User: The target is a Cu-Zn superoxide dismutase from Planctomycetia, possibly one domain of it, with this sequence: MKPTILATVAFAALCASTFYADVHADNHENVDVPKEAVAVLVPMRGEEVWGTIVLKQESEGVRVTGRVHNLKPGEHGFHIHEFGDIRDPSGKSAGGHFNPSGHKHGAPDDEERHAGDLGNITADSKGNAKVDKLAKGLKLHFVIGRSIVVHAKADDLESQPSGDAGPRVAIGVIGFAQVKDKDSDKSSDKPAEKPEEKTADN

The starting nanobody is: EVQLVESGGGLVQPGGSLTLSCAASGSDFIIVAAAWYRQAPGKKRELVAGILGIGYTFYADSVKGRFTISRDNAKNSVYLQMNSLRAEDTAVYYCAVTGIYELDDLHWGQGTLVTVSS

Predicted structure:
């Protein structure tokens, strides 16, 4: 076997390995993905409804919690909408309910429902609603960049396409939340993690 | 516990101006979102103005163009500039605030009286 041929093959293999490594130098597979999201609710034009919604990944779905203020007392439709596009002052640019499987509108526990069908929130006599819902089967990364919408009227849980919930009164884009660790050492290596007690260091 | 200091209320003539302030003090609580509410005698408490953490502001129709909500993050404070005051603006004004990780009810100030009369 000639030395020149062996040297050429070895050099070519080394160069290929070097170029391959350079192509893969920026691997995003190890990037920490936050397990919490937030939607800051802004009122639609002519409305005074405001609040904050937090979304946390759980084993059975996404836990949706928060507070909504200055609602008329009673029930209000509460949904994930397809787009986080809040350019339109009436909220129509956010599209319809998030519905990746093409189902009809339904109650939150119905087999036939939109993935974004979260039913109603209830405002007390002072206009405040405490939100605590489990969006069963939902994954947090599927709703990032979409929106939370609060409606003027109750969702009747049956009418198509939106439960006859009326106009949109508040909207918030869903973005990843900064989470602070309870443990000071390592964010990804926590020995005992409670579902609701993650915070991020600033 | 959050400690809120409201100030700036008082007696003013119609057409006059007042500035209300609300500051968190004596704690590490950071005001993220705030609203001013008011309650006139015999009436329900009503929203006047709000400001969100991203600087979005909103107003009741009755005060649009006359009142301006603002904030000063360095002072951890929220303000309500009230111009062109009218007799119907007479009320106790309340600051209501929330922090970044606060999911409890709003934190309320004690209230400051605004009286608009000749």
């Amino acid at each position: 076997m000639k030395p020149t041929i062996l040297a050429t093959v070895a050099f070519a293999a080394l160069c290929a390995s070097t170029f391959y490594a350079d192509v893969h130098a920026d691997n995003h597979e190890n990037v920490d993905v936050p397990k919490e999201a937030v939607a800051v609710l802004v009122p639609m034009r002519g409305e005074e409804v405001w609040g904050t919604i937090v979304l946390k990944q759980e084993s059975e779905g996404v836990r949706v919690t928060g507070r909504v203020h200055n609602l008329k007392p009673g029930e209000h439709g509460f949904h994930i909408h397809e787009f986080g596009d809040i350019r339109d002052p009436s909220g129509k640019s956010a599209g319809g309910h998030f519905n990746p499987s093409g189902h009809k509108h339904g109650a939150p526990d119905d087999e036939e429902r939109h993935a974004g069908d979260l039913g109603n929130i209830t405002a007390d006599s002072k206009g405040n609603a405490k939100v605590d819902k489990l969006a069963k089967g939902l994954k947090l990364h599927f709703v990032i960049g979409r929106s939370i919408v609060v409606h003027a009227k109750a969702d009747d849980l049956e009418s198509q396409p939106s439960g006859d919930a009326g106009p949109r009164v508040a909207i918030g884009v869903i973005g990843f939340a900064q989470v602070k660790d309870k443990d000071s050492d390592k964010s990804s290596d926590k020995p005992a993690e409670k579902p609701e007690e993650k915070t991020a260091d600033n | 516990e959050v400690q809120l200091v409201e100030s700036g209320g008082g007696l003013v003539q119609p057409g006059g101006s007042l500035t209300l302030s609300c500051a968190a003090s004596g704690s590490d609580f950071i005001i993220v979102a705030a609203a001013w509410y008011r309650q006139a005698p015999g009436k329900k408490r009503e929203l006047v103005a709000g400001i969100l953490g991203i600087g979005y502001t909103f107003y009741a129709d009755s005060v649009k163009g006359r009142f301006t909500i603002s904030r000063d993050n360095a002072k951890n404070s929220v303000y309500l500039q009230m111009n062109s005051l009218r007799a119907e603006d007479t009320a106790v004004y309340y600051c209501a605030v929330t922090g970044i990780y606060e999911l409890d009810d709003l934190h309320w100030g004690q209230g400051t009286l605004v009286t608009v009369s000749s």

Where does it sit?

Expert: On a patch of strands around the target's V42, W50 and R67, and on neighboring loops. Structures and binding changes alike are computational predictions, not measurements. Residues are numbered sequentially along each chain, not by an antibody scheme.

User: What does Y59->T/D105->Q do to the nanobody?

Expert: Predicted binding is much weaker. In the starting design, D105 in CDR3 forms a salt bridge with target R67, while Y59 in CDR2 only grazes target E48. The variant cannot be placed reliably. Losing the charge pair may contribute, but the two substitutions are not separated.

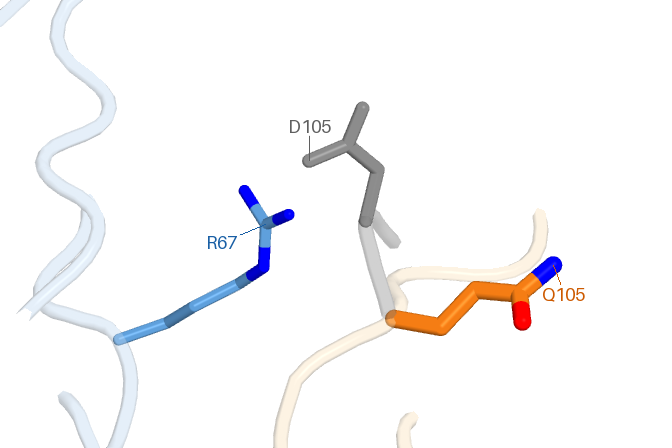
D105->Q beside target R67, with the old side chain gray, the new one orange and target residues blue. These views use one predicted model apiece and draw its polar contacts as dashes; the discussion ignores those that don't recur across predictions.

User: What about L106->W?

Expert: It is expected to reduce affinity sharply. L106 in CDR3 rests against the target's W50 and H69, and with tryptophan there no dependable binding arrangement emerges. The double ring is probably too bulky for the space.

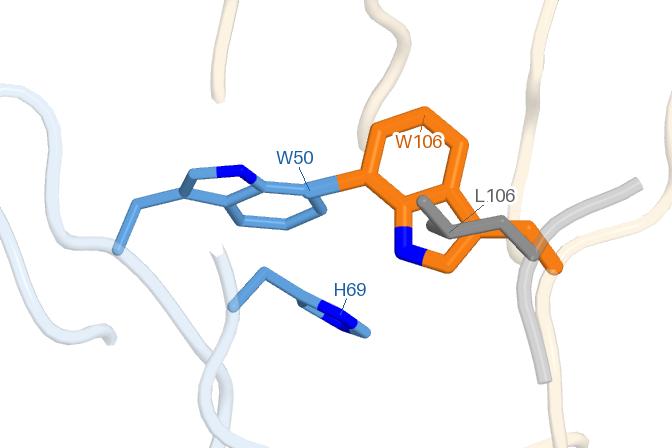
L106->W beside target W50 and H69.

User: And Y59->L/L106->F?

Expert: Predicted binding is far weaker than for the start. The pair alters Y59's marginal contact with target E48 and L106's packing against target W50 and H69, leaving the complex uncertain. A rigid ring may fit poorly at 106, though Y59->L could contribute.

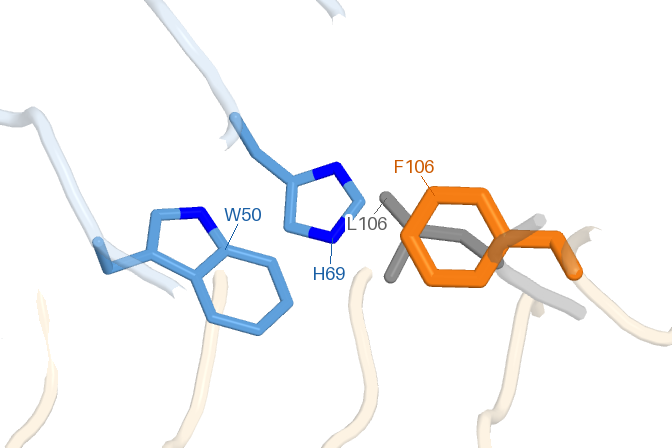
L106->F beside target W50 and H69.

User: How does Y56->G fare?

Expert: Expected affinity drops steeply. Y56 in CDR2 lies against the target's V42 and P43 and hydrogen-bonds to the P43 backbone. Glycine removes the whole side chain and may loosen the loop, which could explain why the variant finds no clear position.

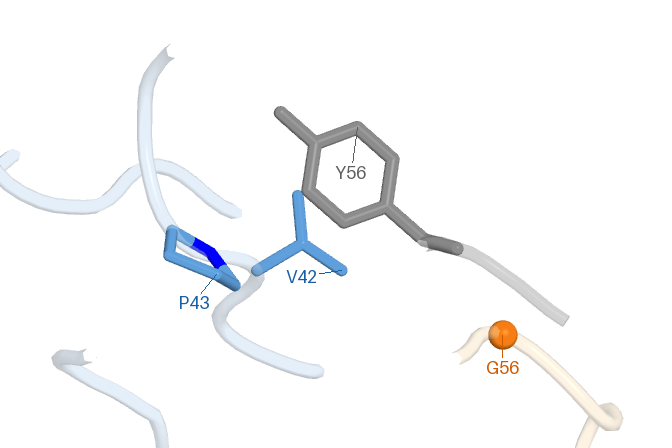
Y56->G beside target V42 and P43.

User: What happens with F58->R/L106->Y?

Expert: Modelled binding is much weaker. F58 in CDR2 covers the target's P43, E48 and W50, and L106 also meets that tryptophan. Adding a charge and a larger polar ring plausibly disrupts this cluster, but the new contacts are too uncertain to assign blame.

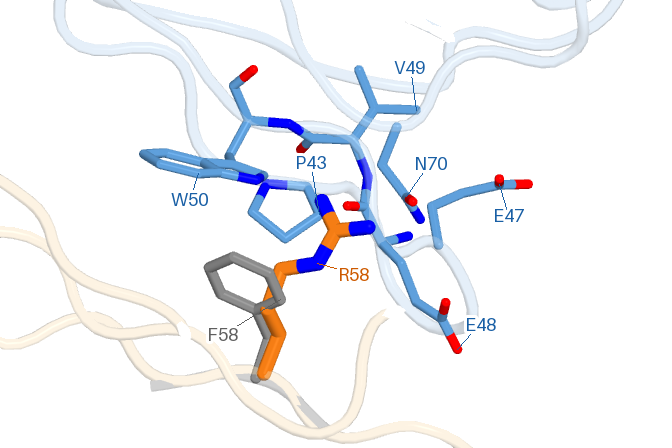
F58->R, overlaid on the earlier design's pose, near target P43, E48, W50 and N70.

User: And F58->S alone?

Expert: This is expected to reduce affinity greatly. Small, polar serine cannot span the target's P43, E48 and W50 as phenylalanine does, and no convincing complex results. That suggests the ring's packing is central to the interface.

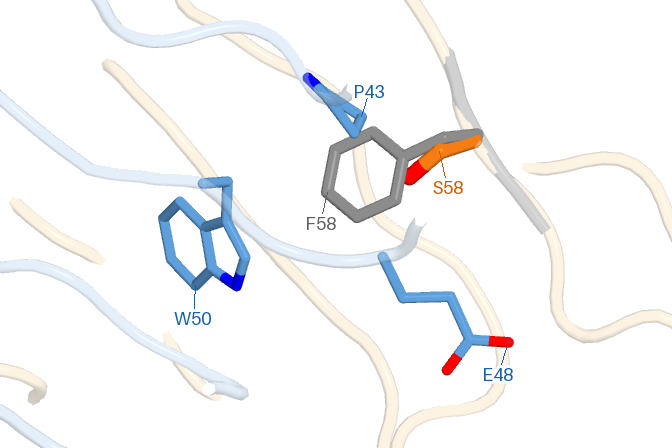
F58->S, overlaid on the earlier design's pose, near target P43, E48 and W50.

User: What does D105->Y do?

Expert: Predicted binding is weaker. Neutral tyrosine cannot keep the salt bridge to target R67, and the nanobody's placement becomes doubtful. The charge therefore seems useful in the starting design.

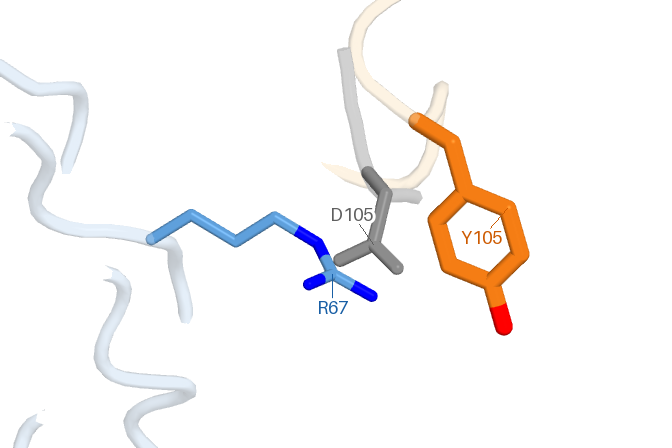
D105->Y beside target R67.

User: How about A35->H/Y56->M?

Expert: Computed binding is far weaker. A35 in CDR1 sits against target W50, where histidine may be crowded, while methionine lacks the ring and hydroxyl that Y56 offers target V42 and P43. Without a trustworthy structure, either could be responsible.

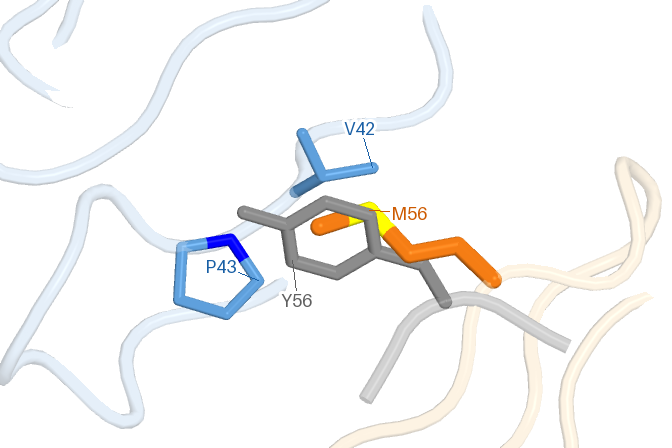
Y56->M beside target V42 and P43.

User: And A33->I/F58->I?

Expert: The pair is expected to reduce affinity, so the start remains the running best. A33 in CDR1 only brushes target W50, whereas F58 packs against it and target P43 and E48. The new geometry is unresolved. Isoleucine may be a poor match for a flat ring at 58, or too large at 33.

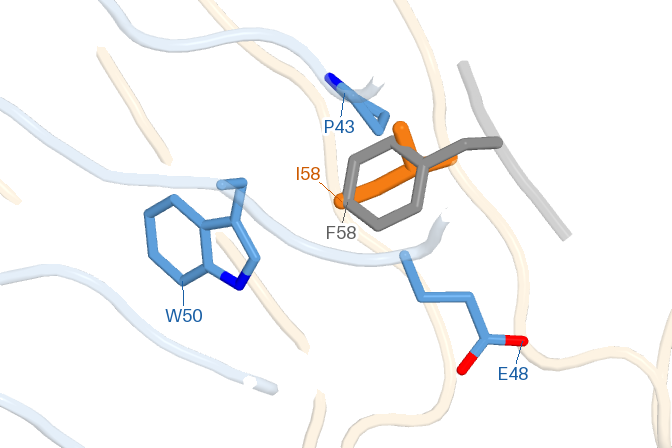
F58->I beside target P43, E48 and W50.

User: What about I30->R/Y101->W?

Expert: Predicted binding is stronger, and this variant becomes the running best. Y101 in CDR3 hardly reaches the target's Q178 and K180, but W101 packs against both and V179. Binder L103 also gains contact with target T52. Position 30 in CDR1 has no consistent contact before or after, so the larger ring is the likelier cause, although it is not tested alone.

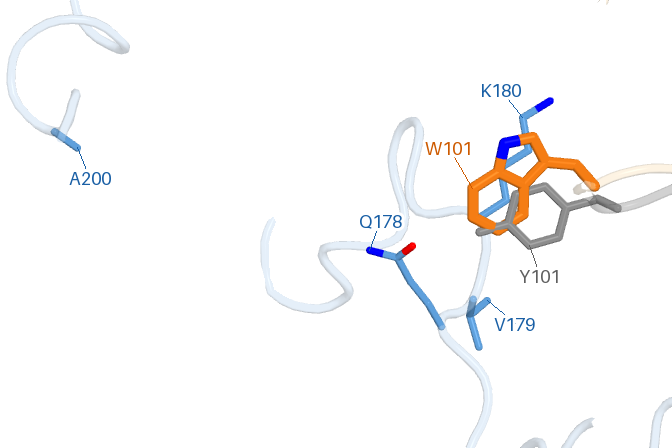
Y101->W near target Q178, V179 and K180.

User: On that background, what does Y56->F/D104->E do?

Expert: It is expected to enhance affinity, and both substitutions carry forward. F56 keeps the packing against target V42 and P43. Y56 already lacks its hydrogen bond in the preceding design, so the hydroxyl appears dispensable. Either acid at 104 in CDR3 only skims target R67, and binder L103 loses contact with target T52. These contacts do not explain the gain.

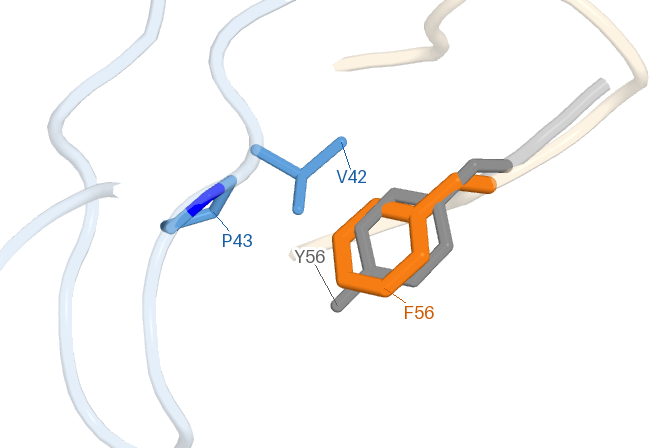
Y56->F beside target V42 and P43.

User: How does T98->V fare?

Expert: Predicted binding is much stronger, making this the running best. T98 in CDR3 has no stable contact, whereas valine packs against the target's W50 and T52. Exchanging a hydroxyl for a methyl group keeps the size and probably suits this largely nonpolar spot. Binder L103 now meets target V38 and T52, and its backbone hydrogen-bonds to T52. Meanwhile, binder L47 loses contact with target N70, and D105 loses its salt bridge to target R67.

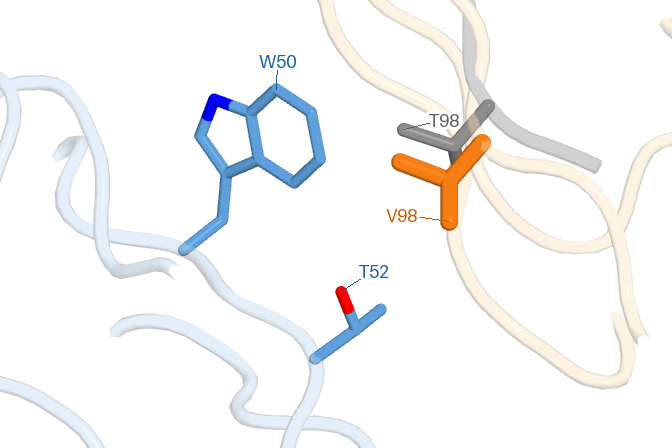
T98->V beside target W50 and T52.

User: And F56->Y/E104->T?

Expert: Modelled binding is far weaker than for the running best. There, E104 hydrogen-bonds to target T65. Threonine loses that bond, though it keeps the packing against target T65 and G66 and the backbone bond to R67. Y56 regains its bond to the target's P43 backbone, but binder A33 parts from target W50, and V98 from target T52. Glutamate's reach may matter, although neither substitution is isolated.

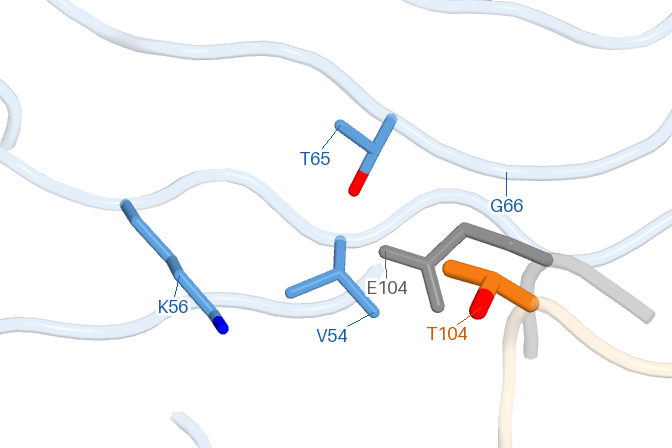
E104->T near target V54, K56, T65 and G66.

User: What happens with F58->Y/D105->W?

Expert: A large reduction in affinity is expected, and the variant has no well-defined placement. Tyrosine adds a hydroxyl where F58 fits against target P43, E48 and W50, while tryptophan replaces an aspartate that now just brushes target R67. Crowding at either position, or the lost charge, could be the cause.

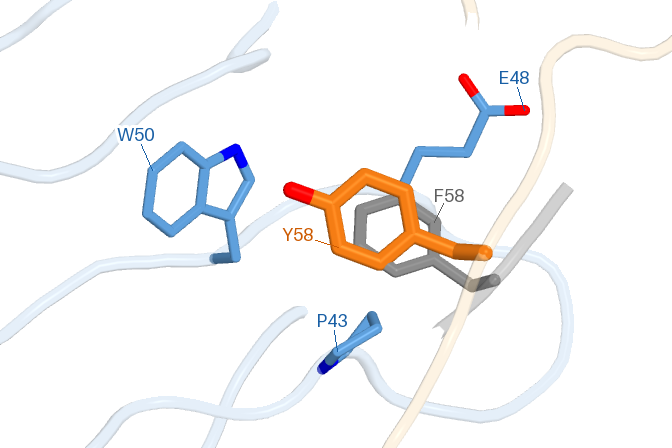
F58->Y beside target P43, E48 and W50.

User: How about A33->E/D105->G?

Expert: Predicted binding is weaker. In the running best, A33 packs against target W50. Glutamate trades that for a hydrogen bond to target T52 and a salt bridge with target R67, which position 105 still only grazes. Binder V98 loses its packing against T52, L103 its backbone bond to T52, and E104 its packing against target T65. The new polar contacts may not repay those losses, and glycine may also loosen CDR3.

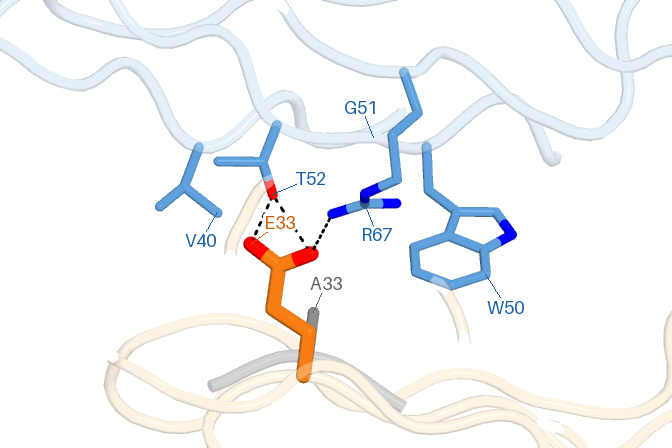
A33->E near target V40, W50, T52 and R67.

User: And G53->D/L106->A?

Expert: This is expected to reduce affinity substantially. Alanine gives up L106's packing against target W50 and H69, only skimming H69 and R67. G53 in CDR2 lightly touches target V40, while aspartate finds no lasting partner. Binder L52 shifts from target W50 to V40, and D105 regains its salt bridge to R67. Uncovering W50 is a plausible cause, though either substitution may contribute.

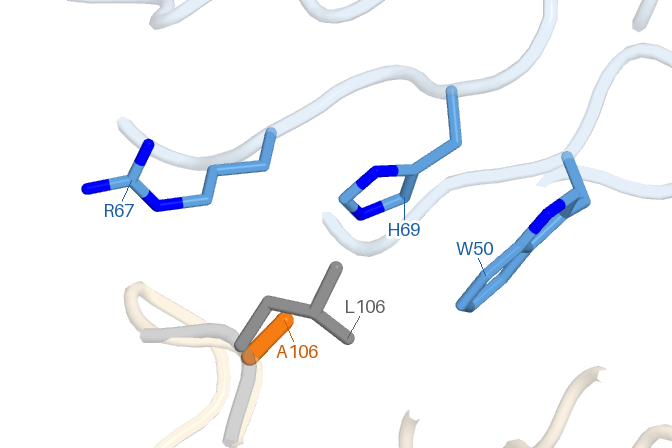
L106->A beside target W50, R67 and H69.

User: Which design is best overall?

Expert: The one carrying I30->R/Y56->F/T98->V/Y101->W/D104->E, with much stronger predicted binding than the start and a confidently modelled interface. Its sequence is: EVQLVESGGGLVQPGGSLTLSCAASGSDFRIVAAAWYRQAPGKKRELVAGILGIGFTFYADSVKGRFTISRDNAKNSVYLQMNSLRAEDTAVYYCAVVGIWELEDLHWGQGTLVTVSS

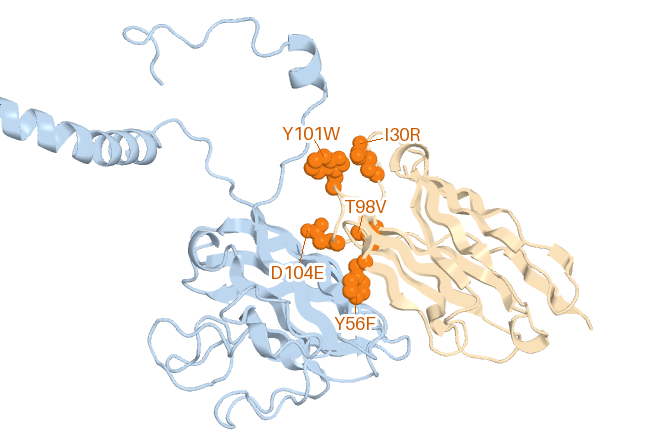
The final complex, with the target pale blue, the binder pale orange and side chains that differ from the start as orange spheres.

User: What does this target want from a binder?

Expert: The predictions favor close nonpolar packing around target W50: alanines at binder positions 33 and 35, leucines at 52 and 106, phenylalanine at 58 and valine at 98, with framework Y37 adding a hydrogen bond. Single substitutions support F58, V98 and L106 most directly.

Around that core, they favor an aromatic ring at 56 against target V42 and P43, tryptophan at 101 against the target's Q178 to K180, and leucine at 103 over target V38, T52 and V54. Polar support comes from binder E104 reaching target T65 and binder D28 pairing with target K180.

They argue against stripping the rings from 56 or 58 and placing tryptophan at 106. Paired substitutions also cast doubt on other size changes at 106 and on enlarging 33 or 35. Variants that gain a salt bridge while losing packing around target W50 and T52 are predicted to bind more weakly, so preserving that packing comes first.